Design review of a minibinder against FliT

The target is the flagellar protein FliT from Dechloromonas agitata.

Target sequence: MTPLALAREAACLSEEMVKLAHAQAWETLAETERRRAAVLARLSLDGLSDSATPEFVDLLKQIQRCDSDVRSHVEPWMASVKTLLAGLQSSTKPK

Starting binder sequence: SLSKEEQEALKKLEEIKKRFKSNSKEAKEAIEKFADALFDPKKLPPEYGSSPEIKELIEGLKAAMIAYAGLRTPEEFLEQ

Modelled complex:
Amino acid sequence: MTPLALAREAACLSEEMVKLAHAQAWETLAETERRRAAVLARLSLDGLSDSATPEFVDLLKQIQRCDSDVRSHVEPWMASVKTLLAGLQSSTKPK
Amino acid sequence: SLSKEEQEALKKLEEIKKRFKSNSKEAKEAIEKFADALFDPKKLPPEYGSSPEIKELIEGLKAAMIAYAGLRTPEEFLEQ
């Protein structure tokens, strides 16, 4: 596959990850992230034409924006759950 | 020579490949052990230790942590 085709696939998976994070579908999100990681592992600049370079760069930027968006859902949720469970373990007074 | 945009993309690509390698079986096992230690049912009040809702929450947390690790460097992940 070309670098551009791999980047497009990774970006597609990244957009799916955003939807899964929004829906709190964490197990499916983890599976989708694993599939994306396999695609990203194959990604390189080898064979990238000058004419394809602007789109390739834009796709990498899209992937990074999707990562930030996924984190914006995951981080607050994980923080809330960690706080709740820690409180249950150390607290003797439910509120 | 490479444009500023291409240089930035190369740096991001290198970061991604570093994260992929660092999210090995060992990293996933470390995440699961960390979560198990933090959320041991024996450490929860008895009314919550067998709760289906709490169990689902713990499993969701494990899955979220695994997905999250793939978005960060190993150093960033371990800081939490």
């Amino acid at each position: 596959m070309t670098p551009l085709a791999l980047a497009r696939e990774a970006a597609c998976l990244s957009e799916e990850m955003v939807k899964l994070a929004h829906a709190q579908a964490w197990e499916t999100l983890a599976e989708t992230e694993r599939r994306r990681a396999a695609v990203l592992a194959r990604l390189s600049l080898d064979g990238l034409s000058d004419s394809a370079t602007p789109e390739f760069v834009d796709l990498l930027k899209q992937i990074q924006r999707c990562d930030s968006d996924v984190r914006s859902h995951v981080e607050p949720w994980m923080a809330s759950v960690k706080t709740l469970l820690a409180g249950l373990q150390s607290s003797t007074k439910p509120k | 020579s490479l444009s500023k945009e291409e240089q930035e993309a190369l740096k991001k690509l290198e970061e991604i490949k570093k994260r992929f390698k660092s999210n090995s079986k060992e990293a996933k096992e470390a995440i699961e052990k960390f979560a198990d230690a933090l959320f041991d049912p024996k450490k929860l009040p008895p009314e919550y230790g067998s709760s289906p809702e709490i169990k689902e929450l713990i499993e969701g947390l494990k899955a979220a942590m695994i997905a999250y690790a793939g978005l960060r460097t190993p150093e960033e992940f371990l800081e939490q």

Every structure and binding call here comes from prediction, not measurement.

Let's talk about Ile16 to His with Lys28 to Ala in the starting binder, our first template. The pair is predicted to hurt binding. Ile16 rests against target Leu40, whereas the more polar histidine only grazes target Asp67. Ala28 removes a positive charge near target Arg34, which ought to help, so the lost hydrophobic contact is the likelier cost.

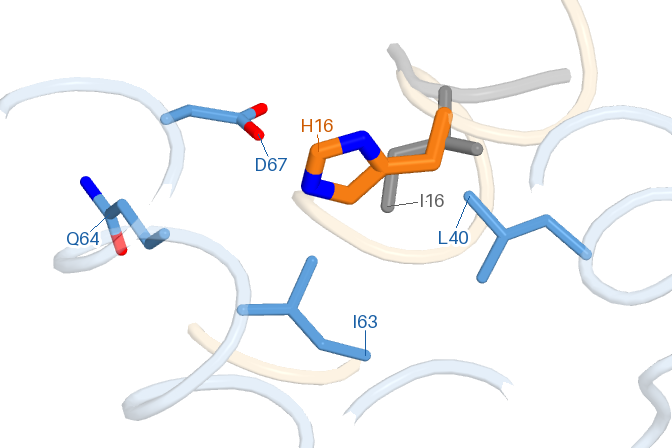
Ile16 to His beside target Leu40, Ile63, Gln64 and Asp67, with the old side chain gray, the new one orange and the target's residues blue. Here and below, any dashes link polar atoms that lie close in one sampled model; the text follows the consensus of the predictions, so the two can differ.

Carrying Leu44 to Ala, Tyr48 to Trp, Ile66 to Met and Ala67 to Val, the binder is predicted to bind far worse than the template. It has no reliable modelled position on the target. In the template, Leu44 and Tyr48 cover target Leu88, and Ala67 fits against target Leu29 and Ala30. Lost coverage or crowding could each be responsible.

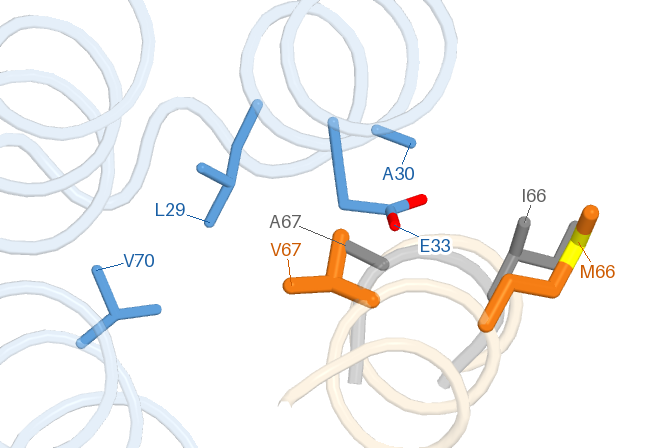
Ala67 to Val and Ile66 to Met near target Leu29, Ala30, Glu33 and Val70.

Honestly, the variant with Leu13 to Phe, Phe39 to Tyr, Leu44 to Met and Leu71 to Gln looks like a step backward in predicted binding. Phe13 and Met44 keep the old contacts, and Phe13 adds target Leu45, but Tyr39 leaves target Lys82 and Leu85. Gln71 still meets target Asp67, Val70 and Arg71, though a polar amide may suit the valine less well. No one mutation can be blamed.

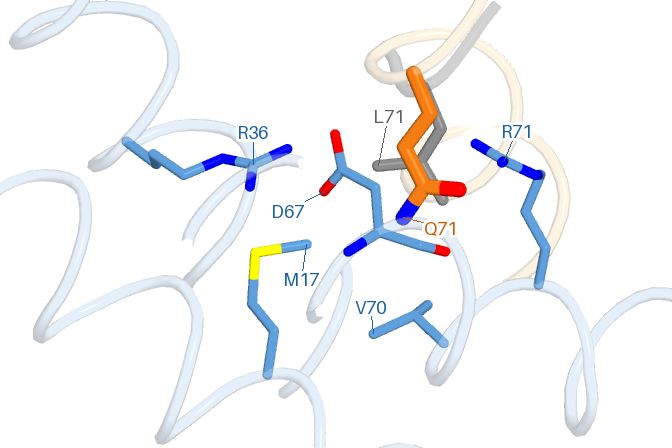
Leu71 to Gln among target Met17, Arg36, Asp67, Val70 and Arg71.

Let's talk about Lys17 to Tyr with Lys43 to Asn. Together they hurt predicted binding badly, leaving no trustworthy model of the complex. Lys17 hydrogen-bonds to the backbone of target Ala41 and Leu43, a job a rigid aromatic side chain probably cannot copy. Lys43 only brushes target Gln89, making it the weaker suspect.

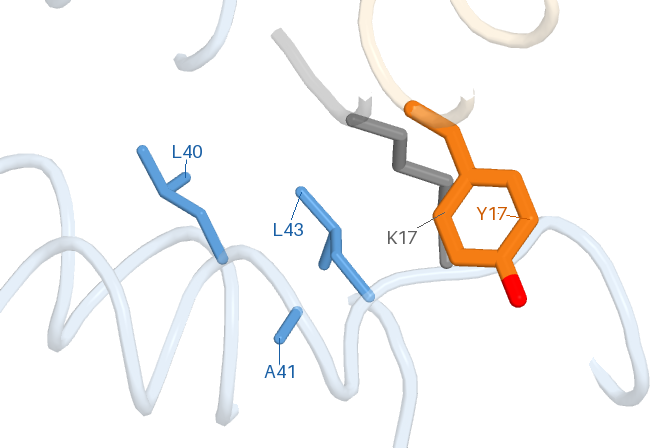
Lys17 to Tyr, laid onto the template's pose, near target Leu40, Ala41 and Leu43.

Carrying Asp40 to Leu alone, the binder is expected to bind far worse than the template, and its placement becomes uncertain. Asp40 hardly reaches target Gln89, so contacts do not explain this. The aspartate may shape the binder loop that presents Phe39 and Leu44.

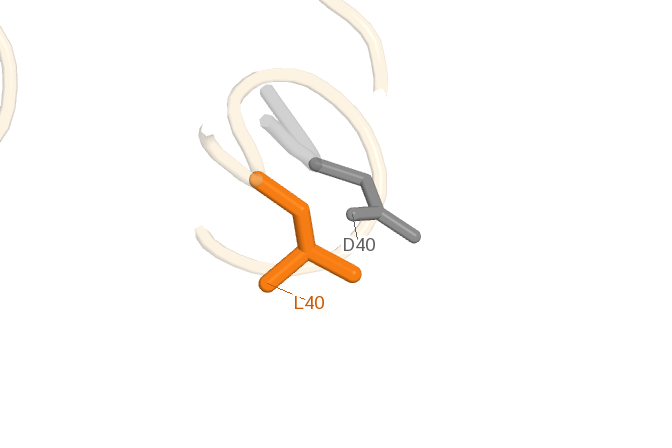
Asp40 to Leu, with no target residue close enough to draw.

Honestly, the mutant combining Leu13 to Ile, Pro45 to Arg, Ala67 to Lys and Leu71 to Met looks like a long step backward in the predictions. No dependable docking emerges. The original residues all have nonpolar contacts, including Pro45 with target Leu88 and Ala67 with target Leu29 and Ala30. Long, charged side chains seem poorly suited to those two spots, though neither is tested alone.

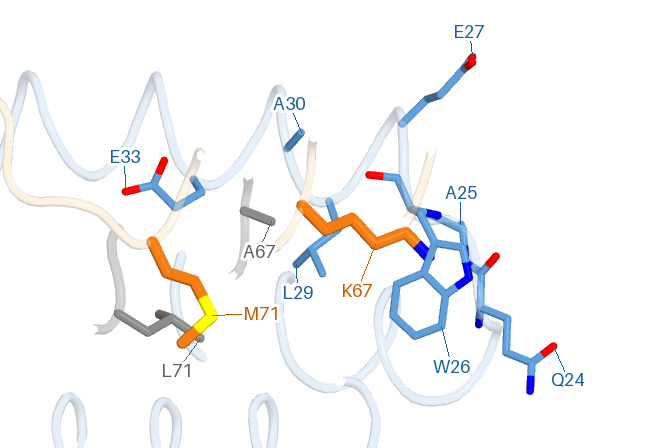
Leu71 to Met and Ala67 to Lys, laid onto the template's pose, with target Trp26, Glu27, Leu29, Ala30 and Glu33.

Let's talk about Glu5 to Asp. It helps predicted binding, and this variant becomes the template. Glu5 skims target Val57, while the shorter aspartate also lies lightly against target Thr53 and Pro54. The charge is unchanged, and such faint contacts do not really account for the gain.

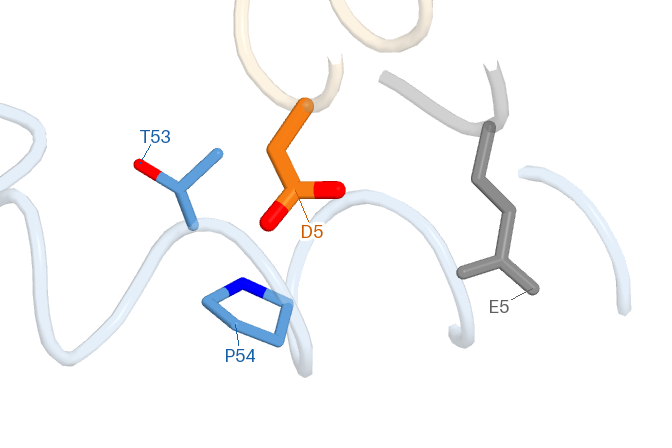
Glu5 to Asp near target Thr53 and Pro54, with the old binder laid onto the new pose.

Carrying Tyr68 to Glu, the binder is modelled as binding far worse than the template, with no convincing pose. Tyr68 lies against target Arg71, Val74, Glu75 and Met78 and hydrogen-bonds to that glutamate. The mutation removes the ring and would put a negative charge beside target Glu75, both plausible reasons for the loss.

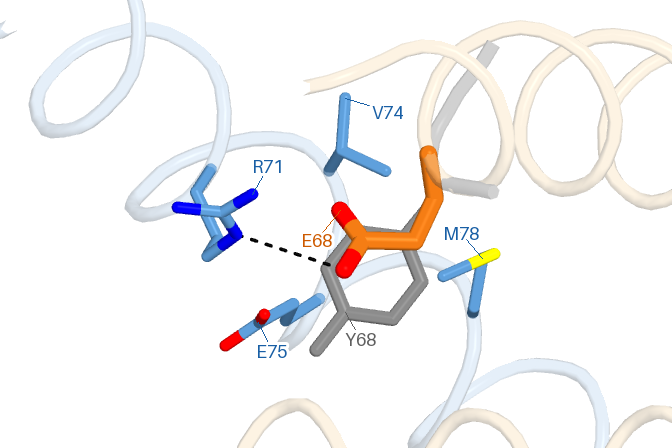
Tyr68 to Glu beside target Arg71, Val74, Glu75 and Met78.

Honestly, the variant with Asn23 to Gln and Ala63 to Glu looks like a major setback for predicted binding. The model cannot settle it on the target. Asn23 touches target Ala37, and Ala63 sits against target Trp26 and Glu27. A glutamate at 63 would bring both bulk and a repelling charge, so it is the more obvious suspect.

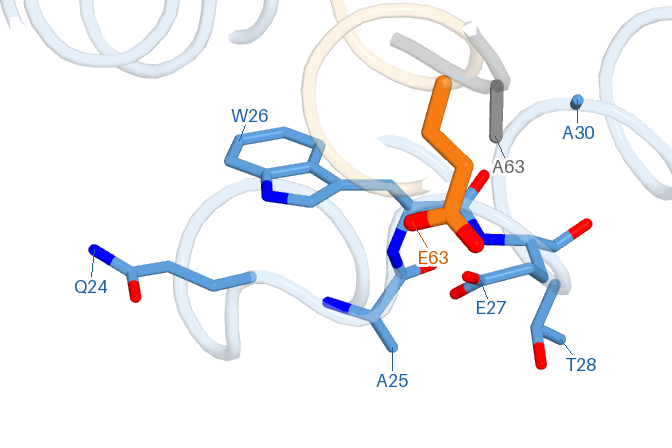
Ala63 to Glu, laid onto the template's pose, near target Ala25, Trp26, Glu27 and Ala30.

Let's talk about Lys28 to Arg, Phe39 to Tyr, Glu59 to Lys and Gly60 to Gln. The set is predicted to help binding, and all four pass into the template. Lys59 replaces an acid near target Glu27 and forms a salt bridge with it. Gln60 rests on target Trp77, which glycine scarcely reached. Arg28 only grazes target Arg34, and Tyr39 holds target Leu85 while losing Lys82. The contacts at 59 and 60 offer the readiest explanation, but neither is isolated, and Tyr39 has also appeared in a poorer variant.

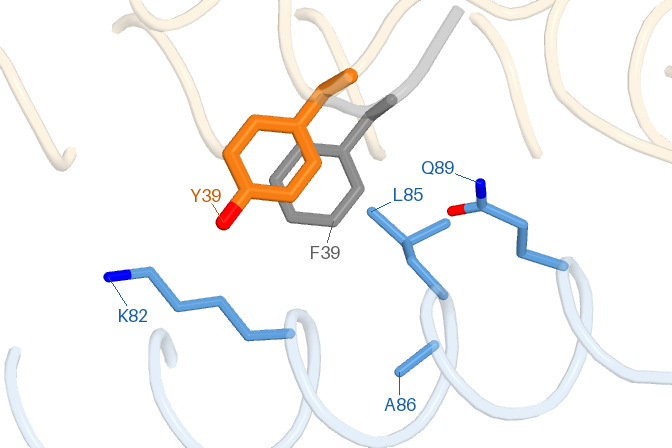
Phe39 to Tyr beside target Lys82, Leu85, Ala86 and Gln89.

Carrying Glu15 to Lys and Leu61 to Ile, the binder is predicted to bind worse than the template. Lys15 gives up the glutamate's hydrogen bond to target Gln64. Ile61 keeps target Trp77, Met78 and Val81 but misses Lys82, perhaps because it branches closer to the backbone than leucine. Either loss could matter.

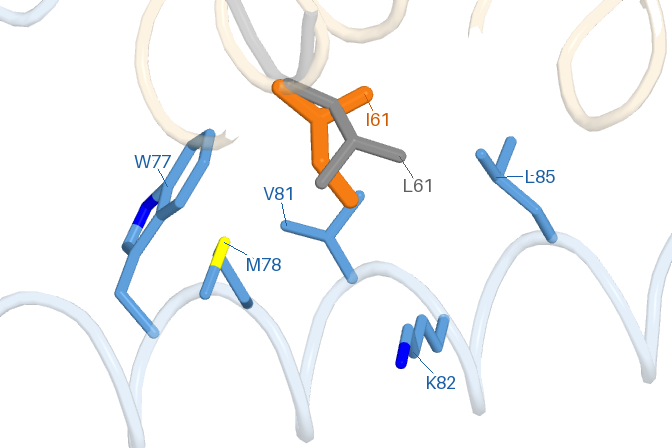
Leu61 to Ile among target Trp77, Met78, Val81, Lys82 and Leu85.

Honestly, the mutant with Ile16 to Val, Arg19 to Phe, Tyr39 to His and Glu76 to Ala looks like a large step backward in predicted binding. No credible complex forms in the model. The template's salt bridges from Arg19 to target Asp67 and from Glu76 to target Arg71 become impossible. Valine also offers less to target Leu40, Leu60 and Ile63, and histidine is a more polar partner for target Leu85. The damage may well be cumulative.

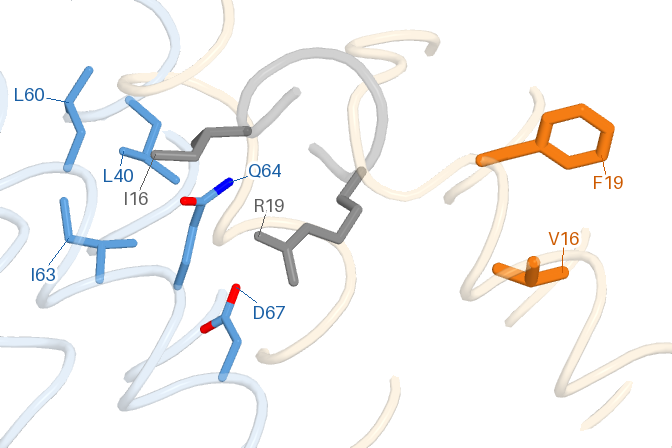
Ile16 to Val and Arg19 to Phe, laid onto the template's pose, with target Leu40, Leu60, Ile63, Gln64 and Asp67.

Let's talk about Phe20 to Thr with Leu38 to His. The pair helps predicted binding, and both join the template. Thr20 keeps target Ala37 but lets go of Ala41, while His38 brushes target Gln89 where leucine had no lasting contact. Elsewhere, binder Tyr39 regains target Lys82, and the backbone of binder Leu71 hydrogen-bonds to target Arg71. The mutated residues' own contacts explain little, so the binder may simply seat better.

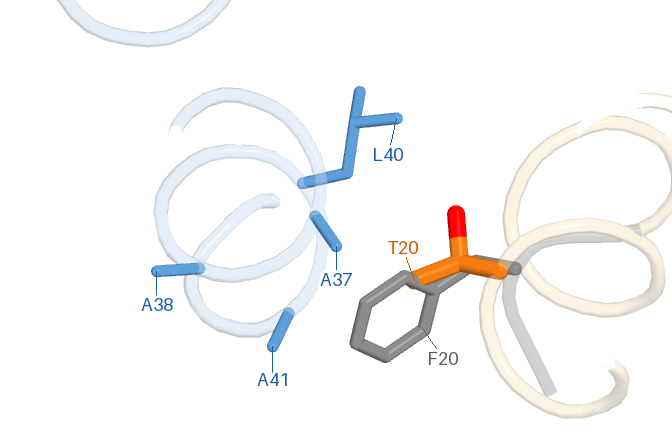
Phe20 to Thr near target Ala37, Ala38, Leu40 and Ala41.

Carrying Leu10 to Val, Lys12 to Asn, Arg28 to Trp and Arg72 to Ser, the binder is expected to bind much like the template, which stays. Val10 still meets target Leu45, and Ser72 remains peripheral. Asn12 keeps target Leu60 but loses Lys61 and the hydrogen bond to Gln64, and binder Arg19 loses its salt bridge. In exchange, Trp28 lies against target Arg34 without repelling it, and binder Gln80 reaches target Glu75. Gains and losses may cancel.

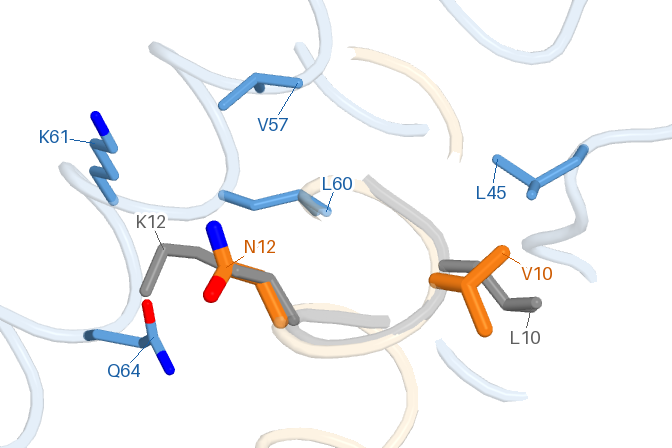
Lys12 to Asn and Leu10 to Val with target Leu45, Val57, Leu60, Lys61 and Gln64.

Honestly, the variant with Asp5 to Glu, Lys12 to Glu, Leu57 to Ile and Leu61 to Val looks like a step backward in the predictions. Glu5 and Glu12 keep their predecessors' contacts, although Glu5 undoes an earlier gain. Ile57 loses target Trp77, and Val61 loses target Met78 and Lys82. As with Ile61, the likely lesson is that leucine's reach suits this target helix.

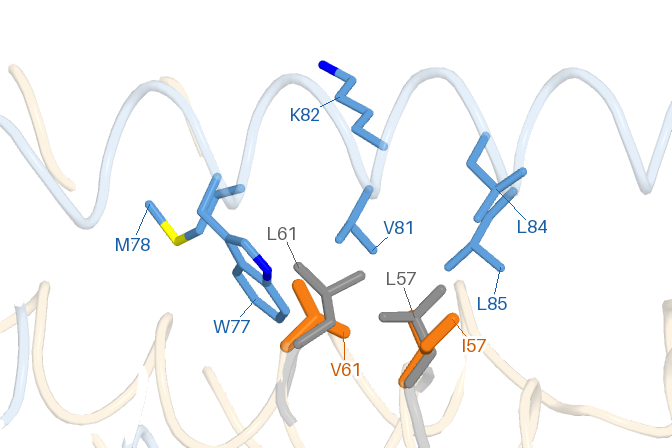
Leu61 to Val and Leu57 to Ile along target Trp77, Met78, Val81, Lys82 and Leu85.

Let's talk about Phe77 to Val. It leaves predicted binding about the same, and the template keeps phenylalanine. Neither side chain, in the binder's last helix, stays in touch with the target, which fits the neutral result.

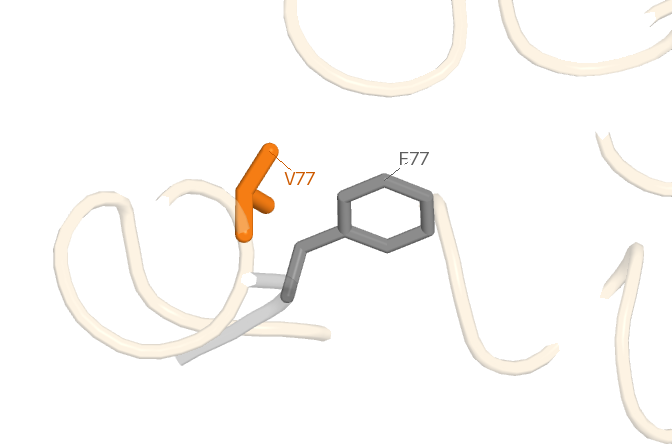
Phe77 to Val, with no target residue near enough to draw.

Carrying Glu6 to Ile, Ala9 to Leu, His38 to Phe and Glu47 to His, the binder is predicted to bind worse than the template. Ile6 removes a repulsion with target Asp50 but finds no partner. Leu9 meets target Val57 instead of Phe56, His47 loosens from target Lys93, and Phe38 stays marginal. Binder Leu10 also loses target Leu45, and Leu13 loses target Ser44, suggesting that the added bulk shifts the binder's first helix.

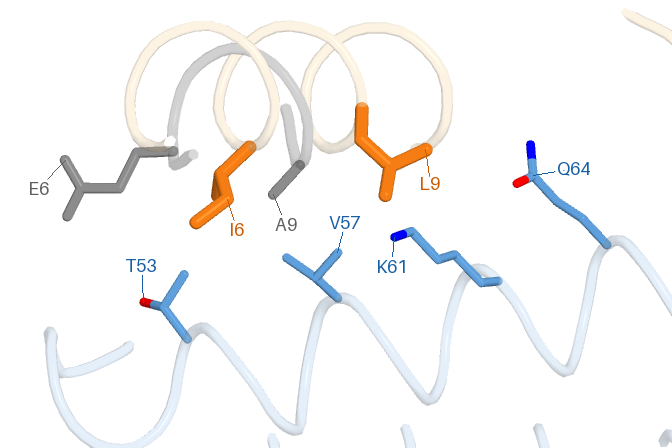
Ala9 to Leu and Glu6 to Ile near target Thr53, Val57, Lys61 and Gln64, with the old binder laid onto the new pose.

The best design overall carries Glu5 to Asp, Phe20 to Thr, Lys28 to Arg, Leu38 to His, Phe39 to Tyr, Glu59 to Lys and Gly60 to Gln. It is predicted to bind far better than the starting binder, with a confidently modelled interface.

Final binder sequence: SLSKDEQEALKKLEEIKKRTKSNSKEAREAIEKFADAHYDPKKLPPEYGSSPEIKELIKQLKAAMIAYAGLRTPEEFLEQ

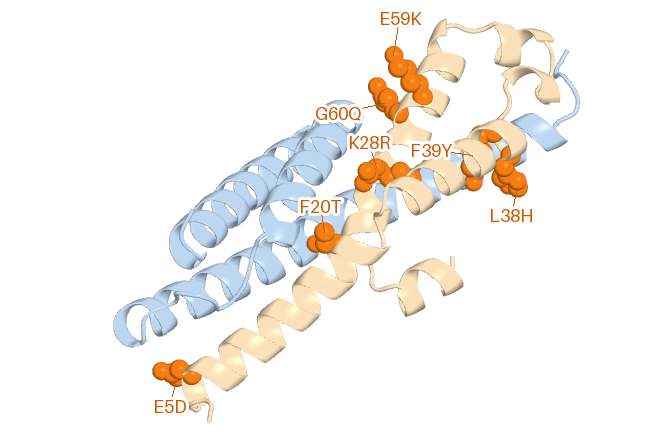
The whole final complex, with the target pale blue, the binder pale orange and side chains that differ from the start as orange spheres.

Against FliT, the predictions favor a hydrophobic interface carried by the binder's first and fourth helices and the loop after its second. The first helix needs nonpolar side chains at 10, 13 and 16, facing target Leu40, Leu43, Leu45 and Leu60. The fourth favors leucines at 57 and 61 against target Trp77 and Val81, and small residues at 63, 64 and 67 against target Trp26, Leu29 and Ala30. Binder Tyr68, supported by a single mutation, covers target Val74 and Met78 while bonding to Glu75. Binder Tyr39, Leu44 and Tyr48 cover target Leu85 and Leu88.

Around these, the models favor matched polar partners: binder Lys17 for the target backbone at Ala41 and Leu43, Lys59 for target Glu27, Arg19 for target Asp67, and Glu76 for target Arg71. Single mutations also support aspartate at binder positions 5 and 40, despite their faint contacts. The predictions argue against an acid at binder position 68 and, less firmly because the mutations came in groups, against bulk or charge at 63 and 67, isoleucine or valine at 57 and 61, and smaller or more polar side chains at 16.